Engineer: What is the target, and where does the binder sit?

Analyst: It is a GatB/YqeY domain-containing protein from Gemmataceae. The site spans several helices and a loop, mixing nonpolar patches with charged side chains. All structures and binding outcomes here are computed, and none has been measured.

Engineer: The target sequence is: MSLHDELKNRVTAAVKGGDTLTRDALRTVLGEAQAEAVRRKTEATDEVVLAVVKKTVAGLKETIPLAKQAGRDTTQQEAELALLELLLPKSWDQETIAAALAPHRDELRAAKNDGQAMGVAMKILKSKGAVTNPEDVKVAVAATRSEHP

The starting minibinder, our first baseline, is: GESLEEKLEKLLERGDVSASELWKEIEKSEKENGGSSTKKIRKTLQQLLKNPKLPNSQRWKLYFIYKFYQ

Co-folded model of the target and the binder:
Amino acid sequence: MSLHDELKNRVTAAVKGGDTLTRDALRTVLGEAQAEAVRRKTEATDEVVLAVVKKTVAGLKETIPLAKQAGRDTTQQEAELALLELLLPKSWDQETIAAALAPHRDELRAAKNDGQAMGVAMKILKSKGAVTNPEDVKVAVAATRSEHP
Amino acid sequence: GESLEEKLEKLLERGDVSASELWKEIEKSEKENGGSSTKKIRKTLQQLLKNPKLPNSQRWKLYFIYKFYQ
């Protein structure tokens, strides 16, 4: 079952349960995913749906603090953000990343510069199915390269 | 002089305007009108969002601001 189909099912359940926040947030995601699929000349694949979710999460994270500075109520948007973040794969923390990189320390230390080391690390982490953000990977790589055996 | 809609259109023409820059202009307009202009601001944002020439990235920025003027 695709993520698109899963979200459609969740909209149906939200309608039945009177959960208007979930209904509206997920309907918006599905509508934007379809529009994005049209722009890419593709289906609304899991990649397209997740790209829309990530864009929405990023937009909410950027604008909620601005709304608070403007004195606006952010309760609904904070709840929307929390809902949508649950759709994203959880990223590994720095400790978990470092543990996964530790067996590859010699390869990471052999890298010519920090950029090459990051590329090596990202390849290793991808092969292990990791979901990471670049800032945490950068910290873990630096720690791994500086460790004494 | 210059309406909020006209000010926001000029900012959007830059192509690189941030959500923060757009919101600061909206806040300035709210202060100039005594702080009781939420409905007018909402209508202005709705008008801008209907523009078919608005690039998608800028539509997203306005949309996220608009969510707070319901």

The first mutant carries the binder replacements E27R, T38E and R59Y. E27 rests on target A70, T38 hydrogen-bonds to target R72, and R59 pairs with target E32. Is it worth synthesizing if my goal is tighter predicted binding?

Analyst: No, it is predicted to bind far worse. No reliable pose emerges. Losing the salt bridge or placing arginine near target R72 could hurt, but the effects cannot be separated.

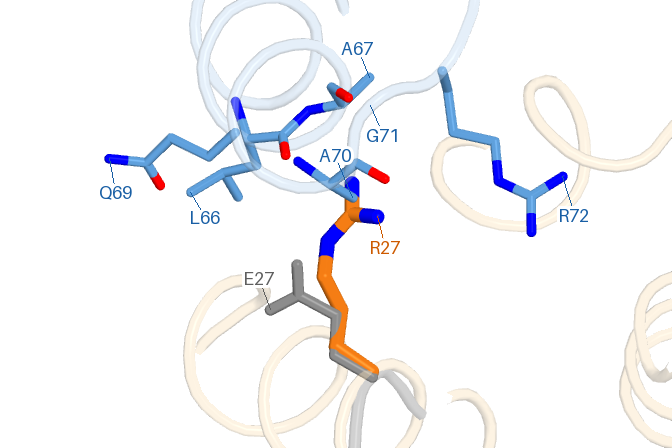
E27R laid onto the earlier pose near target A70 and R72, with the old side chain gray, the new one orange and target residues blue. Throughout, dashed lines are the polar contacts of just the one model drawn; a bond that most other predictions lack is treated as absent in the text.

Engineer: Where does A19M with S20A and Y69F stand? In helix 2, A19 grazes target E62, T63 and L66, and S20 meets L66. Y69, in helix 4, lies against target R72.

Analyst: Ahead in predicted binding, so it becomes the baseline. M19 packs against target E62 and T63, while A20 and F69 keep their predecessors' partners. Methionine's longer reach may help, though no replacement is tested alone.

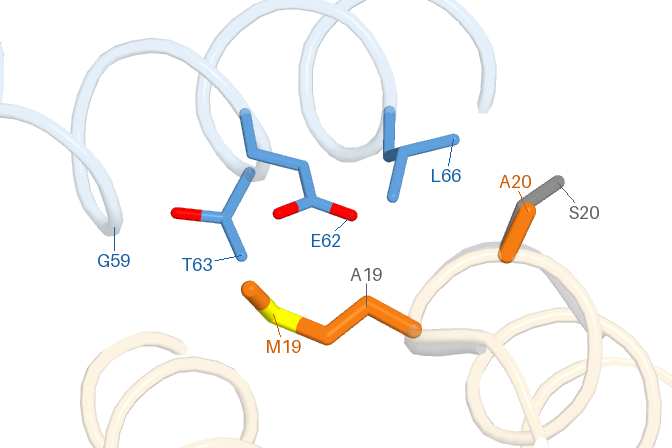
A19M and S20A beside target E62, T63 and L66.

Engineer: F68, in helix 4, touches target T63, I64, A67 and Q77, with a backbone hydrogen bond to R72. Could F68V cost some grip?

Analyst: No, the predicted grip stays about the same, and the baseline stands. Valine touches only target A67 and R72, but binder M19 gains target L66, which may compensate.

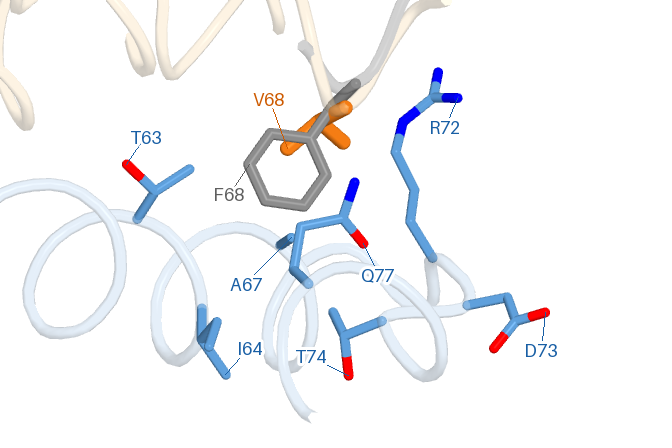
F68V among target T63, I64, A67, R72 and Q77.

Engineer: Is W23L with W60M and K67R worth making? W23 covers target L66, A67, A70 and R72, W60 lies on target E32 and K55, and K67 pairs with target E80.

Analyst: No, much weaker binding is expected. The model cannot place it with confidence. Removing both large rings may strip away too much packing.

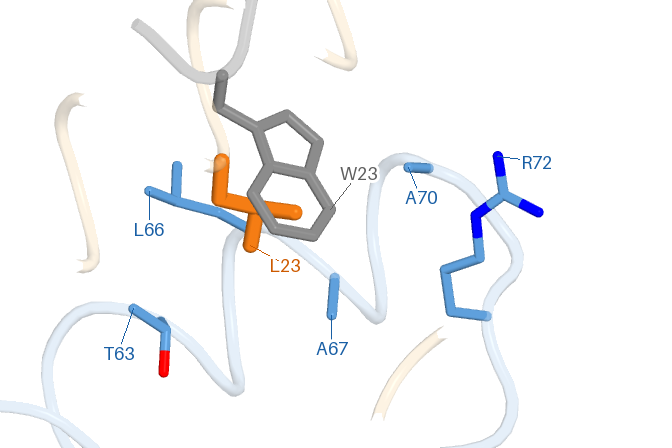
W23L near target L66, A67, A70 and R72.

Engineer: How does E27D with K67T and F68M compare? E27 just brushes target A70, K67 pairs with target E80, and F68 sits against target T63, I64, A67 and Q77.

Analyst: Far behind in the prediction, with no dependable pose. Threonine cannot form lysine's salt bridge, which is one possible cause.

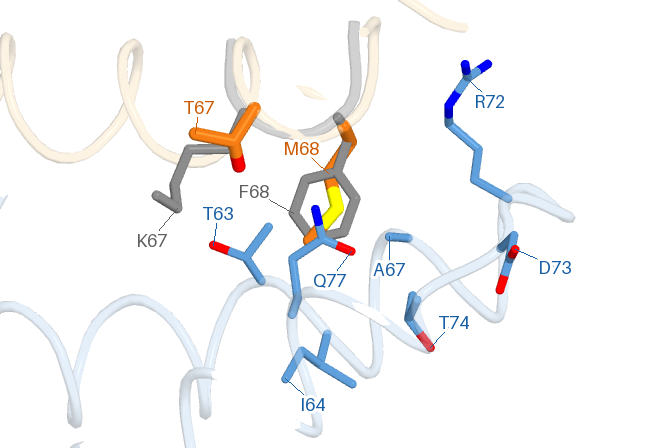
F68M and K67T near target T63, I64, A67 and Q77.

Engineer: Could W23L with W60A weaken the hold? Those tryptophans cover the target's L66 to R72 stretch and its E32 and K55, respectively.

Analyst: Yes, the predicted hold loosens greatly, and the pose is again uncertain. This baseline seems not to tolerate shrinking both, though either could be responsible.

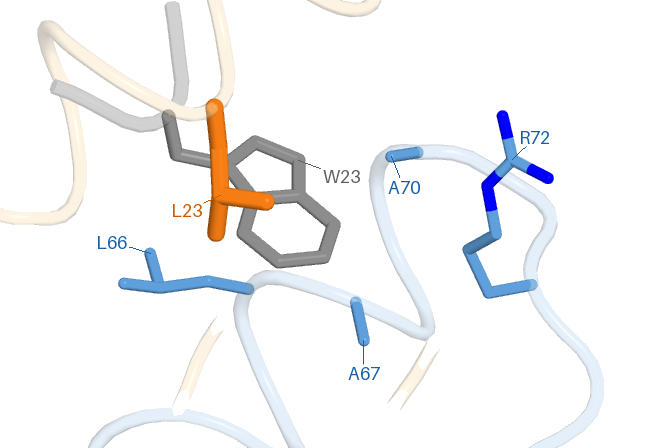
W23L beside target L66, A67, A70 and R72.

Engineer: K61, in helix 4, has no steady target contact. Does K61M merit synthesis?

Analyst: Yes, it is predicted to bind better and becomes the baseline. M61 makes no steady contact either. Binder R59 regains a salt bridge to target E32, though it also nears the like-charged target R39. The benefit is presumably indirect.

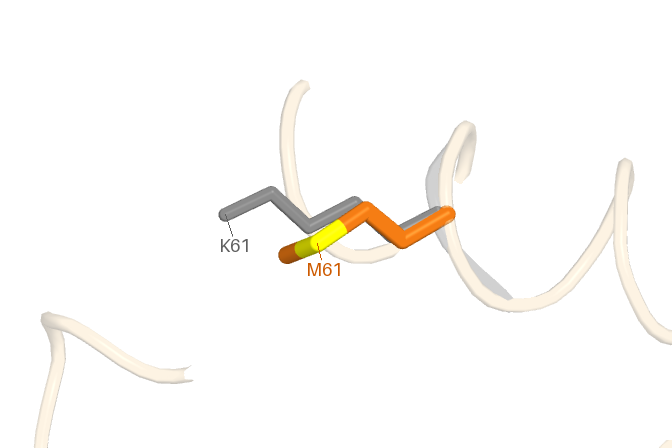
K61M, with no target residue close enough to draw.

Engineer: N56, in helix 4, only skims target E36 and R39. Where does N56Y land?

Analyst: Behind the baseline in predicted binding. Tyrosine packs against target R39 and hydrogen-bonds to it, so the new contacts do not explain the decline.

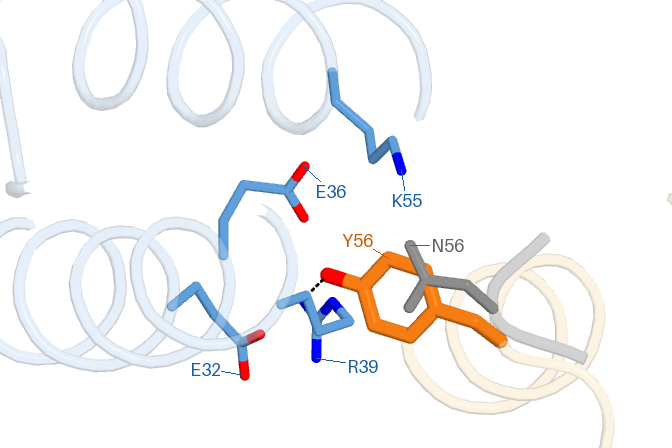
N56Y near target E32, E36, R39 and K55.

Engineer: Could W23L with E27L cost grip? W23 still covers target L66, A67, A70 and R72, and E27 rests on A70.

Analyst: No, the predicted grip tightens greatly, making this the baseline. The pose shifts: L23 meets target T63, L27 sits on target A70, binder K24 reaches target L66, and binder N56 hydrogen-bonds to the backbone of target G31. Binder R59 loses its salt bridge. Leucine plausibly suits the nonpolar A70 better than glutamate, and a smaller residue 23 may allow the new seating, but neither is isolated.

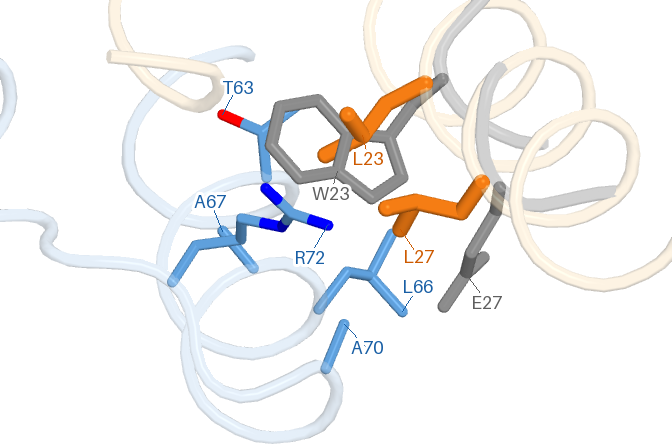
W23L and E27L near target T63, L66 and A70, with the old binder laid onto the new pose.

Engineer: Is W60A with F64R worth making? W60 now contacts target T28, E32, K55 and T56, while F64 nestles among target A25, T28, V29, T56, L60, E80 and L84.

Analyst: Probably not; predicted binding looks unchanged. A60 keeps only target E32. R64 touches target T28 and T56 and forms salt bridges with E32 and E80, which may offset the lost packing.

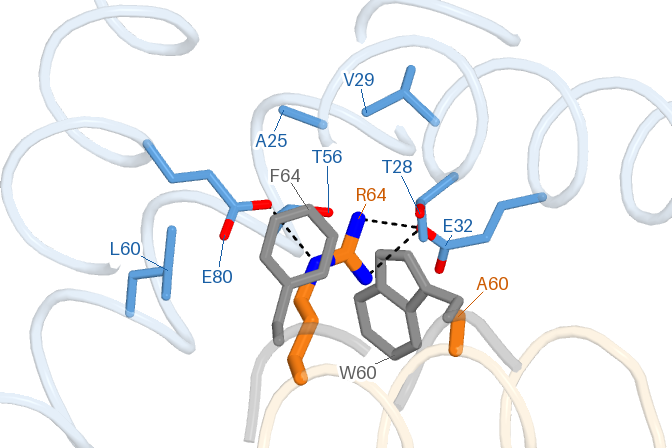
F64R and W60A near target T28, E32, T56 and E80.

Engineer: Where does S3T with N56Y stand? S3 is in a loop with no steady contact, and N56 leans on target G31 and bonds to its backbone.

Analyst: Level with the baseline, by prediction, so neither is kept. T3 stays uninvolved, and Y56 lies on target G31 and A35 without the hydrogen bond. The added packing may balance that loss.

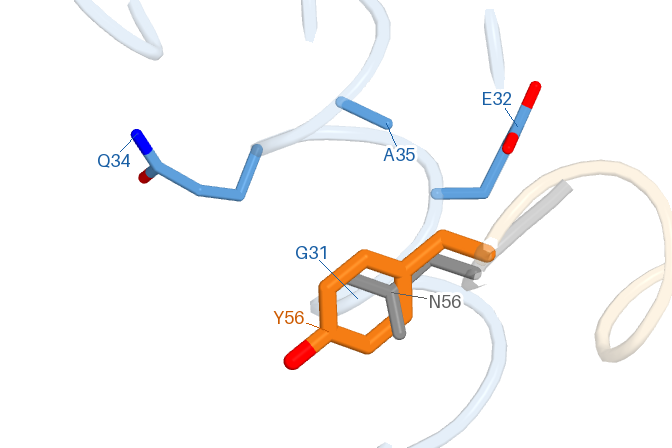
N56Y beside target G31 and A35.

Engineer: Could T38I, N56Y and F68I together loosen the hold? T38, in helix 3, hydrogen-bonds to target R72, N56 bonds to target G31, and F68 contacts target T63, I64, A67, T74 and Q77.

Analyst: Yes, the predicted loss is large, with no trustworthy pose. Giving up those hydrogen bonds along with the ring may be too much.

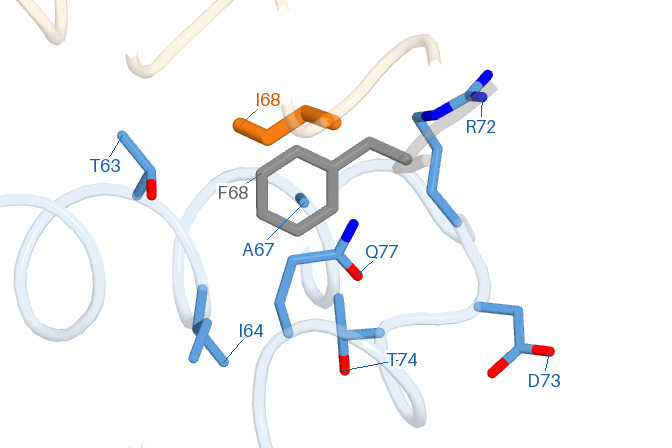
F68I near target T63, I64, A67, T74 and Q77.

Engineer: Should I synthesize T38I and N56Y with F64R? T38 and N56 bond to target R72 and G31, and F64 occupies the pocket around target V29 and L60.

Analyst: No, it is expected to bind worse. I38 merely touches target R72, Y56 touches target A35, and R64 pairs with target E32 and E80. Those salt bridges apparently do not cover the lost hydrogen bonds and packing.

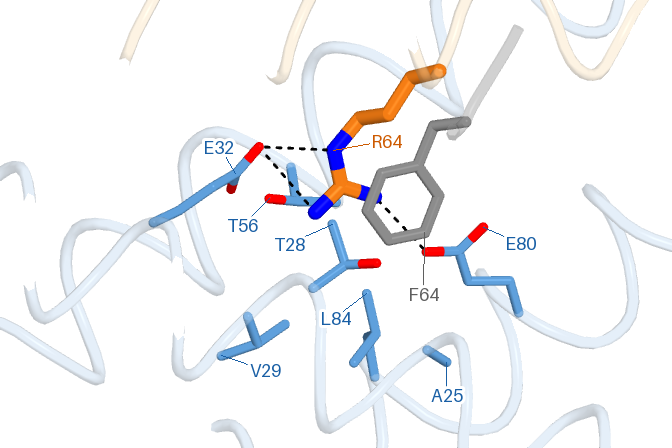
F64R near target V29, E32, T56 and E80.

Engineer: How does E30K with F64Q and F68E compare? E30, in helix 2, pairs with target R72, and the phenylalanines sit in the pockets around target L60 and I64.

Analyst: Far behind in the prediction, with no credible pose. Lysine would repel target R72, and polar side chains suit those pockets poorly, so each could contribute.

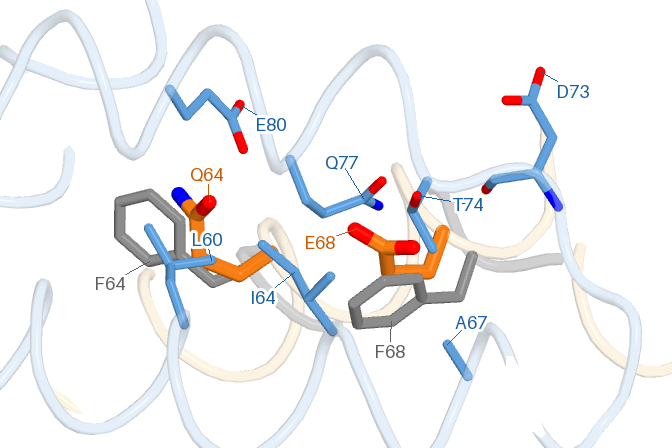
F64Q and F68E laid onto the earlier pose near target L60, I64, Q77 and E80.

Engineer: Could L23M with S57L and F68A cost grip? L23 touches target T63, S57 in helix 4 hydrogen-bonds to target E32 and R39, and F68 fills the pocket by target I64.

Analyst: Yes, the modelled grip loosens sharply and the placement is unresolved. Leucine cannot make serine's side-chain bonds, and alanine probably leaves a gap.

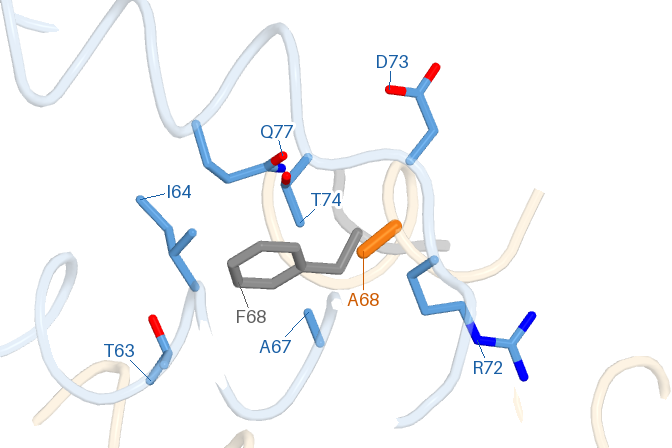
F68A near target T63, I64, A67 and Q77.

Engineer: Is F64R alone worth making? The ring's partners include target A25, V29, L60 and L84.

Analyst: No, weaker binding is expected. Arginine pairs with target E32 and E80 but loses those nonpolar partners, and binder N56 and S57 lose their bonds to target G31 and E32. The ring seems the better fit. Since F64R with W60A comes out level, arginine's cost apparently depends on its neighbors.

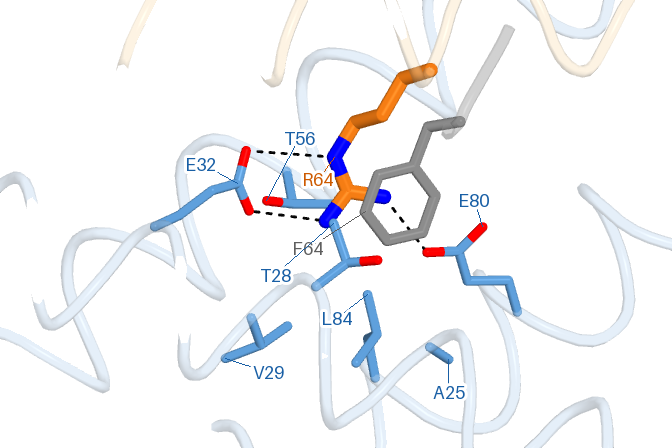
F64R among target A25, V29, E32, E80 and L84.

Engineer: Where does F68M stand, given that F68 contacts target T63, I64, A67, T74 and Q77?

Analyst: Behind the baseline in predicted binding. Methionine keeps target T63, A67 and Q77 but misses I64 and T74. A flexible chain probably fills this space less fully than a ring.

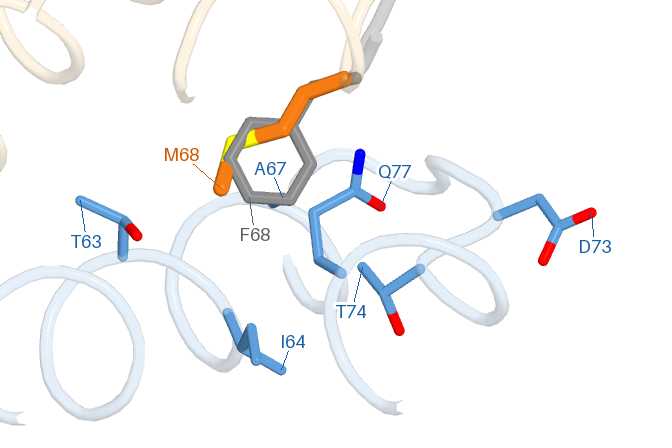
F68M beside target T63, I64, A67, T74 and Q77.

Engineer: Could F64R with F68I weaken the hold? They replace the rings lying against target L60 and I64.

Analyst: Yes, the predicted hold weakens. R64 pairs with target E32 and E80 and hydrogen-bonds to T56, while I68 touches target R72 and Q77. Lost nonpolar packing is the likely cause.

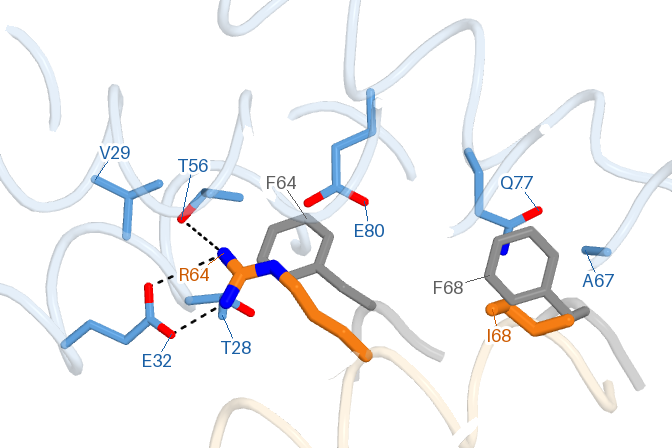
F64R and F68I near target E32, T56, Q77 and E80.

Engineer: Is F68I alone worth synthesizing? It replaces the ring contacting target T63, I64, A67, T74 and Q77.

Analyst: No, it is predicted to bind far worse. Isoleucine retains target Q77 and makes a backbone hydrogen bond to R72, while binder N56 and S57 lose bonds to target G31 and E32. The shifted pose seems to need the ring, although the earlier one tolerates valine. The contacts do not explain why adding F64R softens the loss.

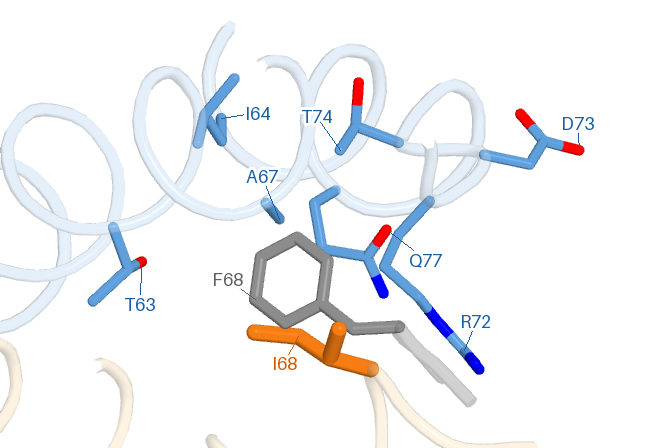
F68I among target T63, I64, A67, R72 and Q77.

Engineer: Which design is best overall?

Analyst: The one carrying A19M, S20A, W23L, E27L, K61M and Y69F, predicted to bind far better than the start. Its sequence is: GESLEEKLEKLLERGDVSMAELLKEILKSEKENGGSSTKKIRKTLQQLLKNPKLPNSQRWMLYFIYKFFQ

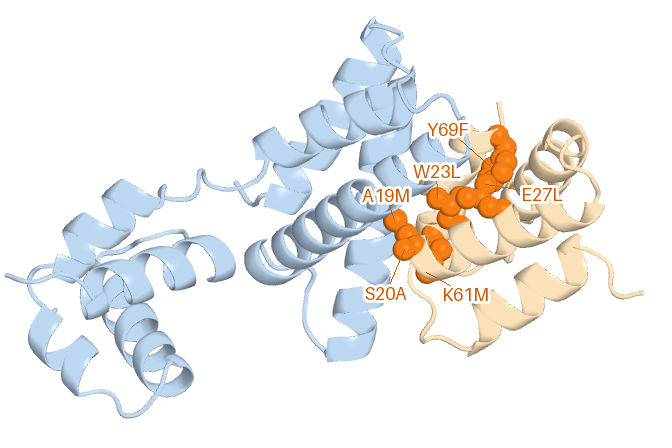
The final complex, with the target pale blue, the binder pale orange and side chains that differ from the start as orange spheres.

Engineer: So what does this target want from a binder?

Analyst: The predictions favor phenylalanine at binder positions 64 and 68, filling the pockets around target V29 and L60 and around target I64 and A67. Binder W60 and Y63 add packing near target T28, though W60 can go when paired with F64R. On helix 2, they favor leucines at 23 and 27 together, facing target T63 and A70, and methionine at 61 appears to help indirectly.

The best model also keeps polar partners, none proven essential alone: binder E30 and T38 for target R72, binder K67 for target E80, binder N56 for target G31, and binder S57 for target E32 and R39. In this pose, the predictions argue against shrinking F68 or trading F64 for a charge, even one that makes new salt bridges.